The target was a 4Fe-4S ferredoxin-type domain-containing protein from Chloroflexota.

Target sequence: MALPTILVDDEKCHDPLSCRKCLLVCPTRVLGLGTSVGPEKFKQIDPAFFVVRGVRFQFCTGCDKCVEVCPTHAIQISFDGGKVA

Starting minibinder: HLSIKAVRDILRIEPEMGVLPLWAFLRREGHRLSKRDRRMLRRIYRRYRRYIALNPDAARLVRRVLRNN

Structure prediction before any mutation:
Amino acid sequence: MALPTILVDDEKCHDPLSCRKCLLVCPTRVLGLGTSVGPEKFKQIDPAFFVVRGVRFQFCTGCDKCVEVCPTHAIQISFDGGKVA
Amino acid sequence: HLSIKAVRDILRIEPEMGVLPLWAFLRREGHRLSKRDRRMLRRIYRRYRRYIALNPDAARLVRRVLRNN
């Protein structure tokens, strides 16, 4: 199976720490947390600095549970079907 | 408005990154934790101690809160 492209719209998913739905629903823990700012600004922990990313995308099965559960429709998953390389 | 349960969820998903929300939560709420929240914090500390230890400020704060008389 081709590796997925997982895109997260940070404008739609602006408070992942409070929501957490996609993070918790993923059976293979594909989705995780990153930061939208560098170390200098990250000295003060702000929920807006956290973003959702497919940090373990190689484990994605394409089940779409994260897409379906997302209340703001911030997540898209695309498998490049039919392509070999 | 993170709860201790939210912090636990974050640590389960991203233990390295989750130490920061834990530290921020304890700075804000550590002085008034309920008995239930203190029990959950003790479980968090035992389960994630190697990650917490990598952040000396967080480690110091967790131990202070758990020892607080």
């Amino acid at each position: 199976m081709a590796l997925p492209t997982i895109l997260v719209d940070d404008e739609k998913c602006h408070d992942p720490l409070s929501c957490r739905k996609c993070l918790l629903v993923c059976p293979t823990r594909v989705l995780g947390l990153g930061t939208s700012v560098g170390p200098e600004k990250f000295k003060q922990i702000d929920p807006a600095f956290f973003v959702v990313r497919g940090v373990r995308f190689q484990f994605c099965t394409g089940c779409d549970k994260c897409v379906e559960v997302c209340p703001t429709h911030a997540i898209q998953i695309s498998f490049d079907g039919g392509k070999v390389a | 408005h993170l709860s201790i349960k939210a912090v636990r969820d974050i640590l389960r998903i991203e233990p390295e990154m989750g130490v920061l929300p834990l530290w921020a939560f304890l700075r804000r709420e550590g002085h008034r934790l309920s008995k239930r929240d203190r029990r959950m914090l003790r479980r968090i500390y035992r389960r994630y101690r190697r990650y917490i230890a990598l952040n000396p400020d967080a480690a110091r704060l967790v131990r202070r809160v758990l020892r607080n008389n």

All structures and effects described here are computational predictions, and none has been checked by experiment.

## Step 1: L2F

The mutation L2F, in the binder's N-terminal loop, outperformed the starting design in silico and was carried forward. Leucine had touched only the target's L17. Phenylalanine kept that contact, reached target P47 and made a backbone hydrogen bond to S18, so its broader ring probably covered this nonpolar patch better. Among other shifts, binder H1 gained a backbone hydrogen bond to target S18, while binder R12 lost one to target R29.

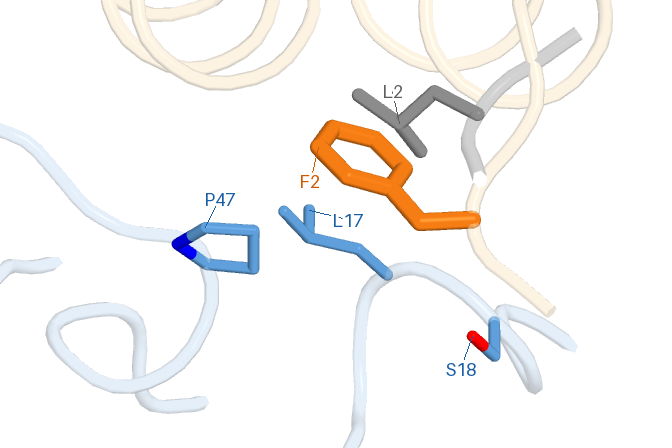
L2F near target L17, S18 and P47, with the old side chain in gray, the new one in orange and target residues in blue. In every panel, a dashed line is a polar contact in that particular model; a bond that most other predictions lack is treated as absent in the text.

## Step 2: P21M

In the binder's second helix, P21M had a strongly negative predicted effect compared with the best design so far. Proline had nestled against the target's L17 and F50, but with methionine the binder could not be placed reliably. Methionine suits greasy neighbours chemically, so its length may have been the problem.

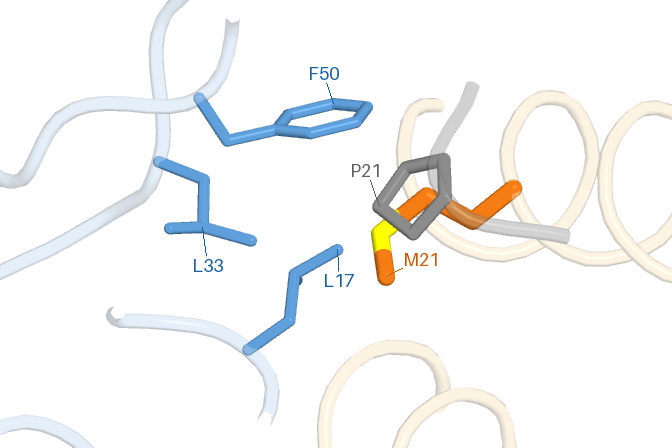
P21M beside target L17, L33 and F50.

## Step 3: D9L

D9L, in the first helix, made a far poorer predicted binder. Aspartate had formed a salt bridge with the target's R20 and touched L24. The leucine variant gave no trustworthy complex, which suggests that a nonpolar side chain could not make up for the missing charge pair.

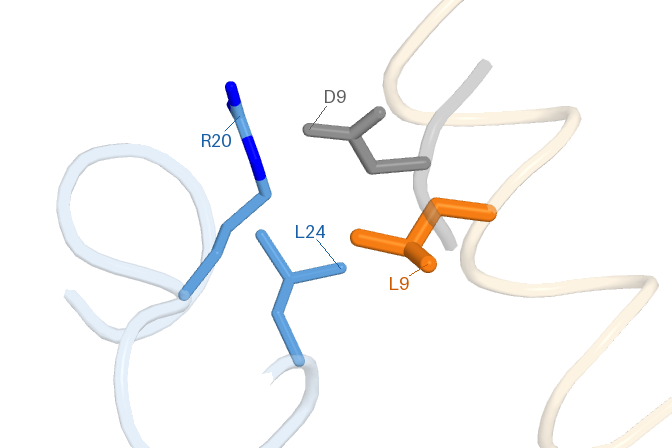
D9L with target R20 and L24.

## Step 4: A24W

With A24W in the second helix, the modelled interaction got weaker. Alanine had sat against the target's I45, D46 and P47, and tryptophan lost the contact with D46. Farther away, binder H1 and E14 lost their hydrogen bonds to target S18 and L33. The bulky ring may have nudged the binder out of a close fit.

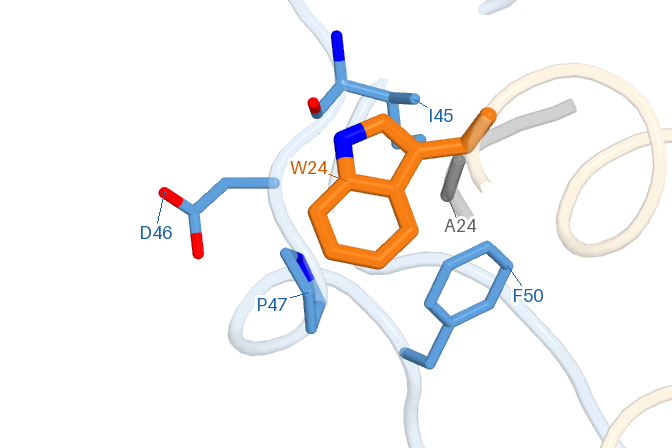
A24W among target I45, D46, P47 and F50.

## Step 5: R27K

R27K, further along the second helix, underperformed in silico. Arginine had hydrogen-bonded to the backbone of the target's K43 and I45 while lying against Q44. Lysine only grazed K43 and I45. Since the positive charge was preserved, this target loop probably favors arginine's reach and its fork of hydrogen-bond donors.

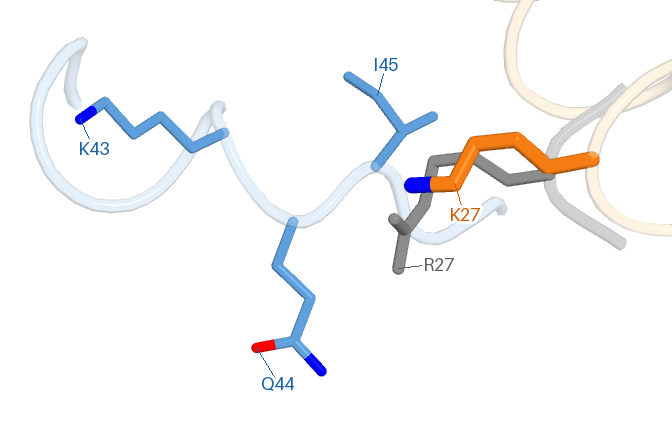
R27K alongside target K43, Q44 and I45.

## Step 6: I10Y

The predicted effect of I10Y, in the first helix, was sharply negative. Isoleucine had been tucked among the target's L17, R20 and L33. No convincing binding arrangement emerged with tyrosine, whose large ring and polar tip may have been too much for that space.

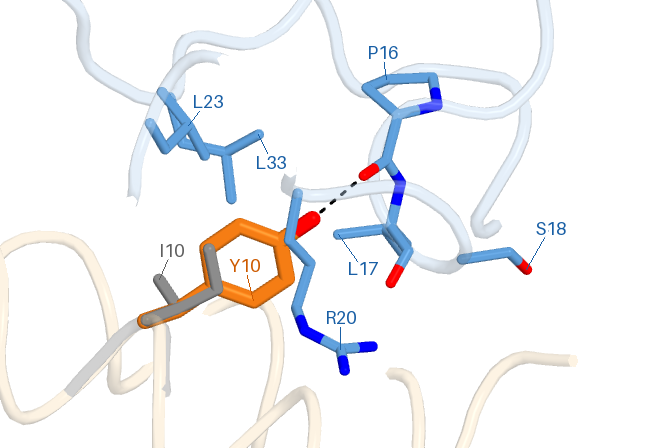
I10Y with nearby target residues, including L17, R20 and L33.

## Step 7: P21F

P21F underperformed the best design so far by a wide margin in silico. An aromatic ring could in principle pair with the target's F50, which proline had touched along with L17. Yet the binder's position became uncertain, as it had with methionine, again hinting at limited room.

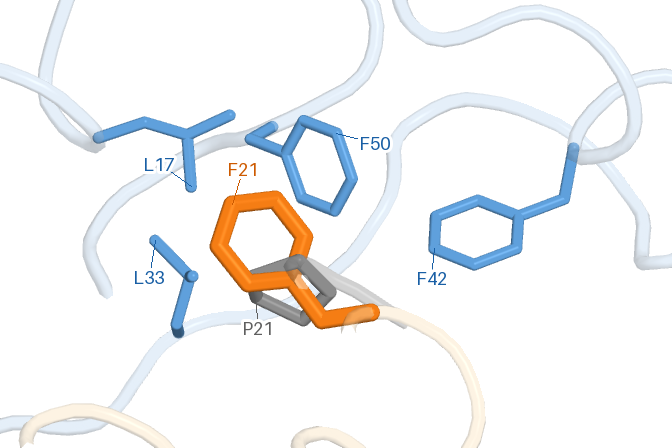
P21F near target L17, L33, F42 and F50.

## Step 8: I10L

The mutation I10L gave a poorer predicted binder. Leucine met the same target residues as isoleucine, L17, R20 and L33, so the local contacts did not explain the result. Its different branching may have shifted the fit elsewhere, as binder H1, E14 and A24 lost interactions with target S18, G32 and D46, respectively.

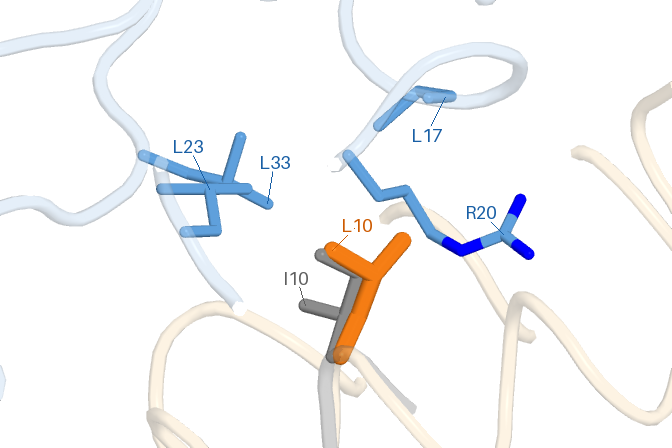
I10L among target L17, R20, L23 and L33.

## Step 9: H1T

At the binder's N-terminus, H1T left the modelled interaction essentially unchanged and was not kept. Histidine had made a backbone hydrogen bond to the target's S18, whereas threonine only brushed that residue. This bond, at a probably mobile chain end, seemed to contribute little.

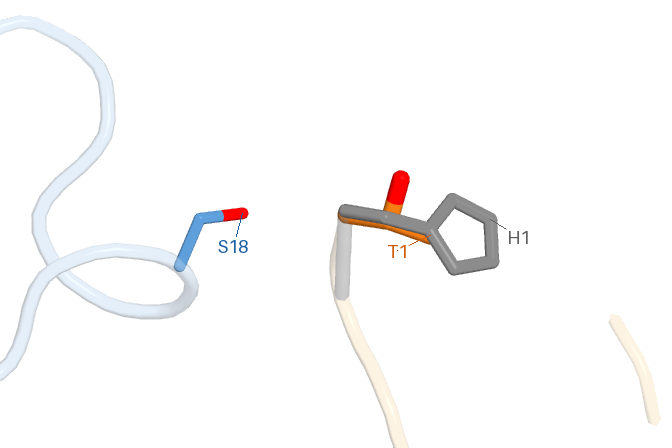
H1T next to target S18.

## Step 10: F2I

F2I weakened the modelled interaction. Like the original leucine, isoleucine touched only the target's L17, giving up phenylalanine's contact with P47 and its backbone hydrogen bond to S18. Both aliphatic residues had now trailed phenylalanine, suggesting that the ring's size and shape mattered beyond simple hydrophobicity.

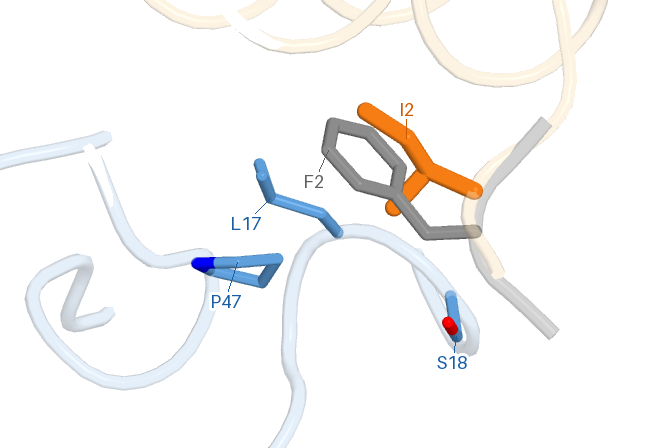
F2I beside target L17, S18 and P47.

## Step 11: R27Y

The R27Y variant was a much poorer predicted binder. It had no dependable placement on the target, so tyrosine's contacts could not be read. A rigid ring with a hydroxyl probably could not reproduce arginine's hydrogen bonds to the backbone of target K43 and I45.

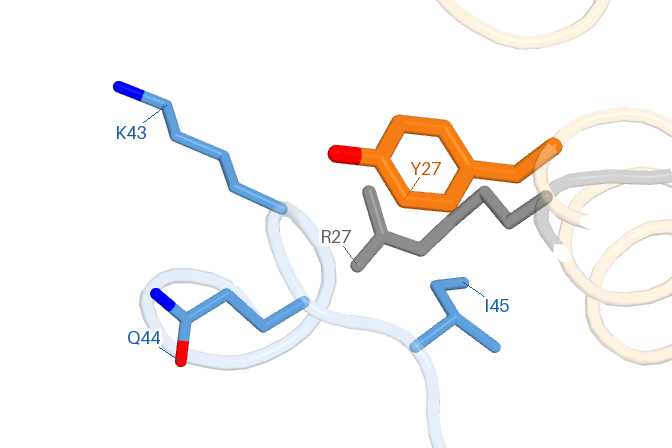
R27Y with target K43, Q44 and I45.

## Step 12: I10T

I10T had a negative predicted effect. Threonine branches like isoleucine but is smaller and more polar, and it kept the contact with target L33 while losing L17 and R20. Together with leucine and tyrosine, it suggested that this site was sensitive to both nonpolar volume and shape.

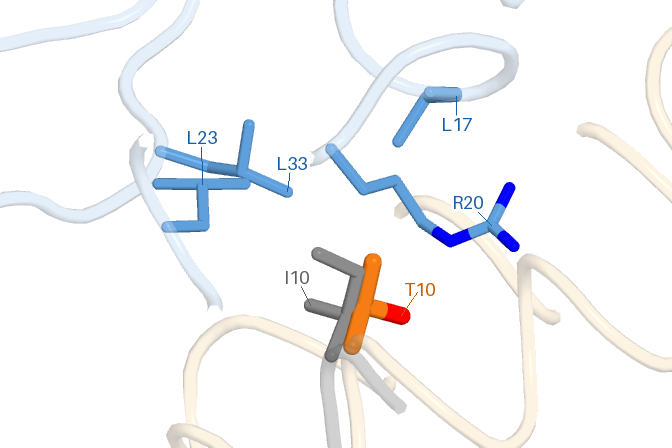
I10T near target L17, R20, L23 and L33.

## Step 13: P21Y

With P21Y, the modelled interaction became far weaker. Where proline had rested on the target's L17 and F50, tyrosine left no credible complex to inspect. As with methionine and phenylalanine, crowding was a plausible cause.

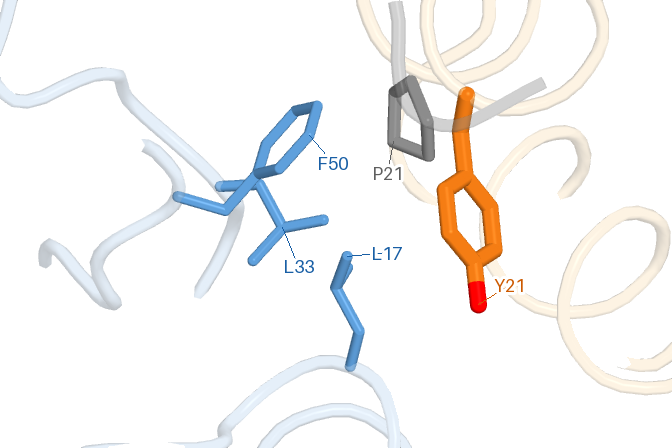
P21Y alongside target L17, L33 and F50.

## Step 14: P21V

P21V outperformed the best design so far by a wide margin in silico and was carried forward with L2F. Valine kept proline's contacts with the target's L17 and F50. Around it, binder M17 and A24 gained contact with F50, although binder I10 lost touch with target R20.

Valine is compact and nonpolar, so it probably fitted where the larger replacements could not. It also restores the backbone NH that proline lacks, which may have let the second helix settle more closely around target F50.

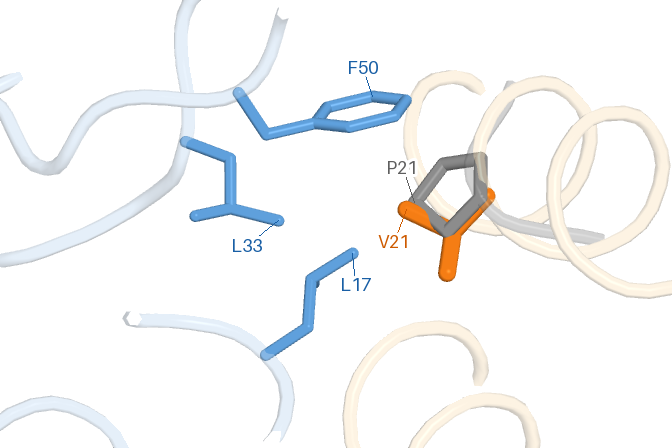
P21V beside target L17, L33 and F50.

## Step 15: D9R

Added to the design carrying L2F and P21V, D9R had a strongly negative predicted effect. Aspartate had lain against the target's R20 and L24, forming a salt bridge with R20. With arginine, no reliable binding mode was found. Like leucine, it removed the charge pair, and it probably added repulsion as well.

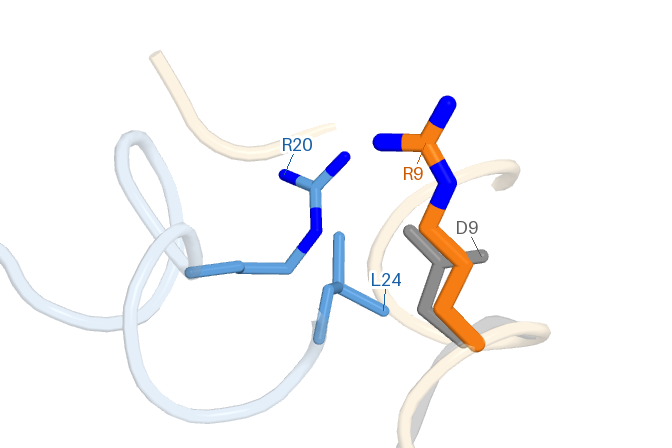
D9R laid onto the earlier design's pose, with target R20 and L24.

## Step 16: A6Y

In the first helix, A6Y produced a far poorer predicted binder. Alanine had touched the target's R20, and tyrosine reached S18 too. However, binder F2 lost its backbone hydrogen bond to S18, and binder D9 lost its close packing with R20. The ring seemed to gain its extra contact by disturbing its neighbours.

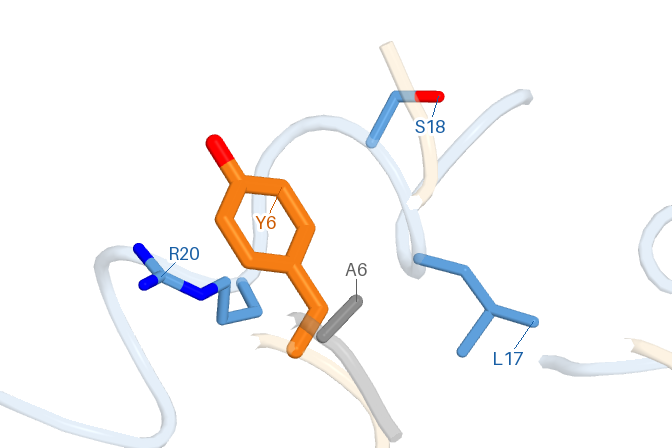
A6Y near target L17, S18 and R20.

## Step 17: R27H

R27H underperformed heavily in silico. Histidine still touched the target's I45, but lacked arginine's contact with Q44 and its hydrogen bonds to the K43 and I45 backbone. The salt bridge from binder D57 to target K43 also disappeared. Histidine was probably too short to hold this loop as arginine had.

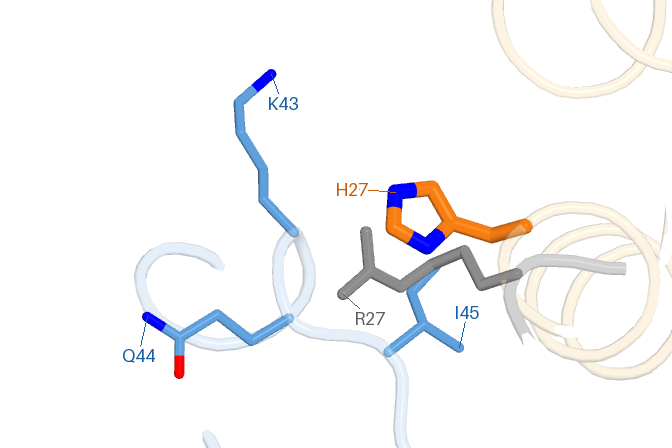
R27H next to target K43, Q44 and I45.

## What this target wants from a binder

The best design overall carried L2F and P21V. It was a far better predicted binder than the starting design, and its interface was modelled with confidence.

Final sequence: HFSIKAVRDILRIEPEMGVLVLWAFLRREGHRLSKRDRRMLRRIYRRYRRYIALNPDAARLVRRVLRNN

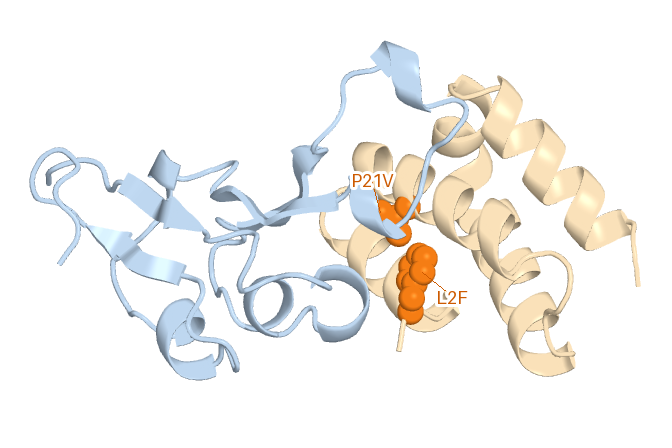
The final complex, with the target in pale blue, the binder in pale orange and the side chains changed by L2F and P21V as orange spheres.

The predictions favor a closely fitted nonpolar surface over the target's L17, L33, P47 and F50. On the binder, that means phenylalanine at position 2 to span L17 and P47, isoleucine at position 10 against L33, and a compact valine at position 21 against L17 and F50. Binder M17, L20 and W23 extend this surface, though they were never varied.

Around that patch, the predictions favor specific polar partners: aspartate at binder position 9 for the target's R20, and arginine at position 27 for the backbone of target K43 and I45. Binder E14, R28 and D57 also form modelled salt bridges with target R56, D46 and K43, respectively, but their importance was not tested.

The changes to avoid, according to the predictions, are bulky rings in place of the alanines at binder positions 6 and 24, long or aromatic side chains at 21, and loss of the negative charge at 9. Even close substitutes such as I10L and R27K weakened the modelled interaction, so this target appears to need a match in shape as well as in chemistry.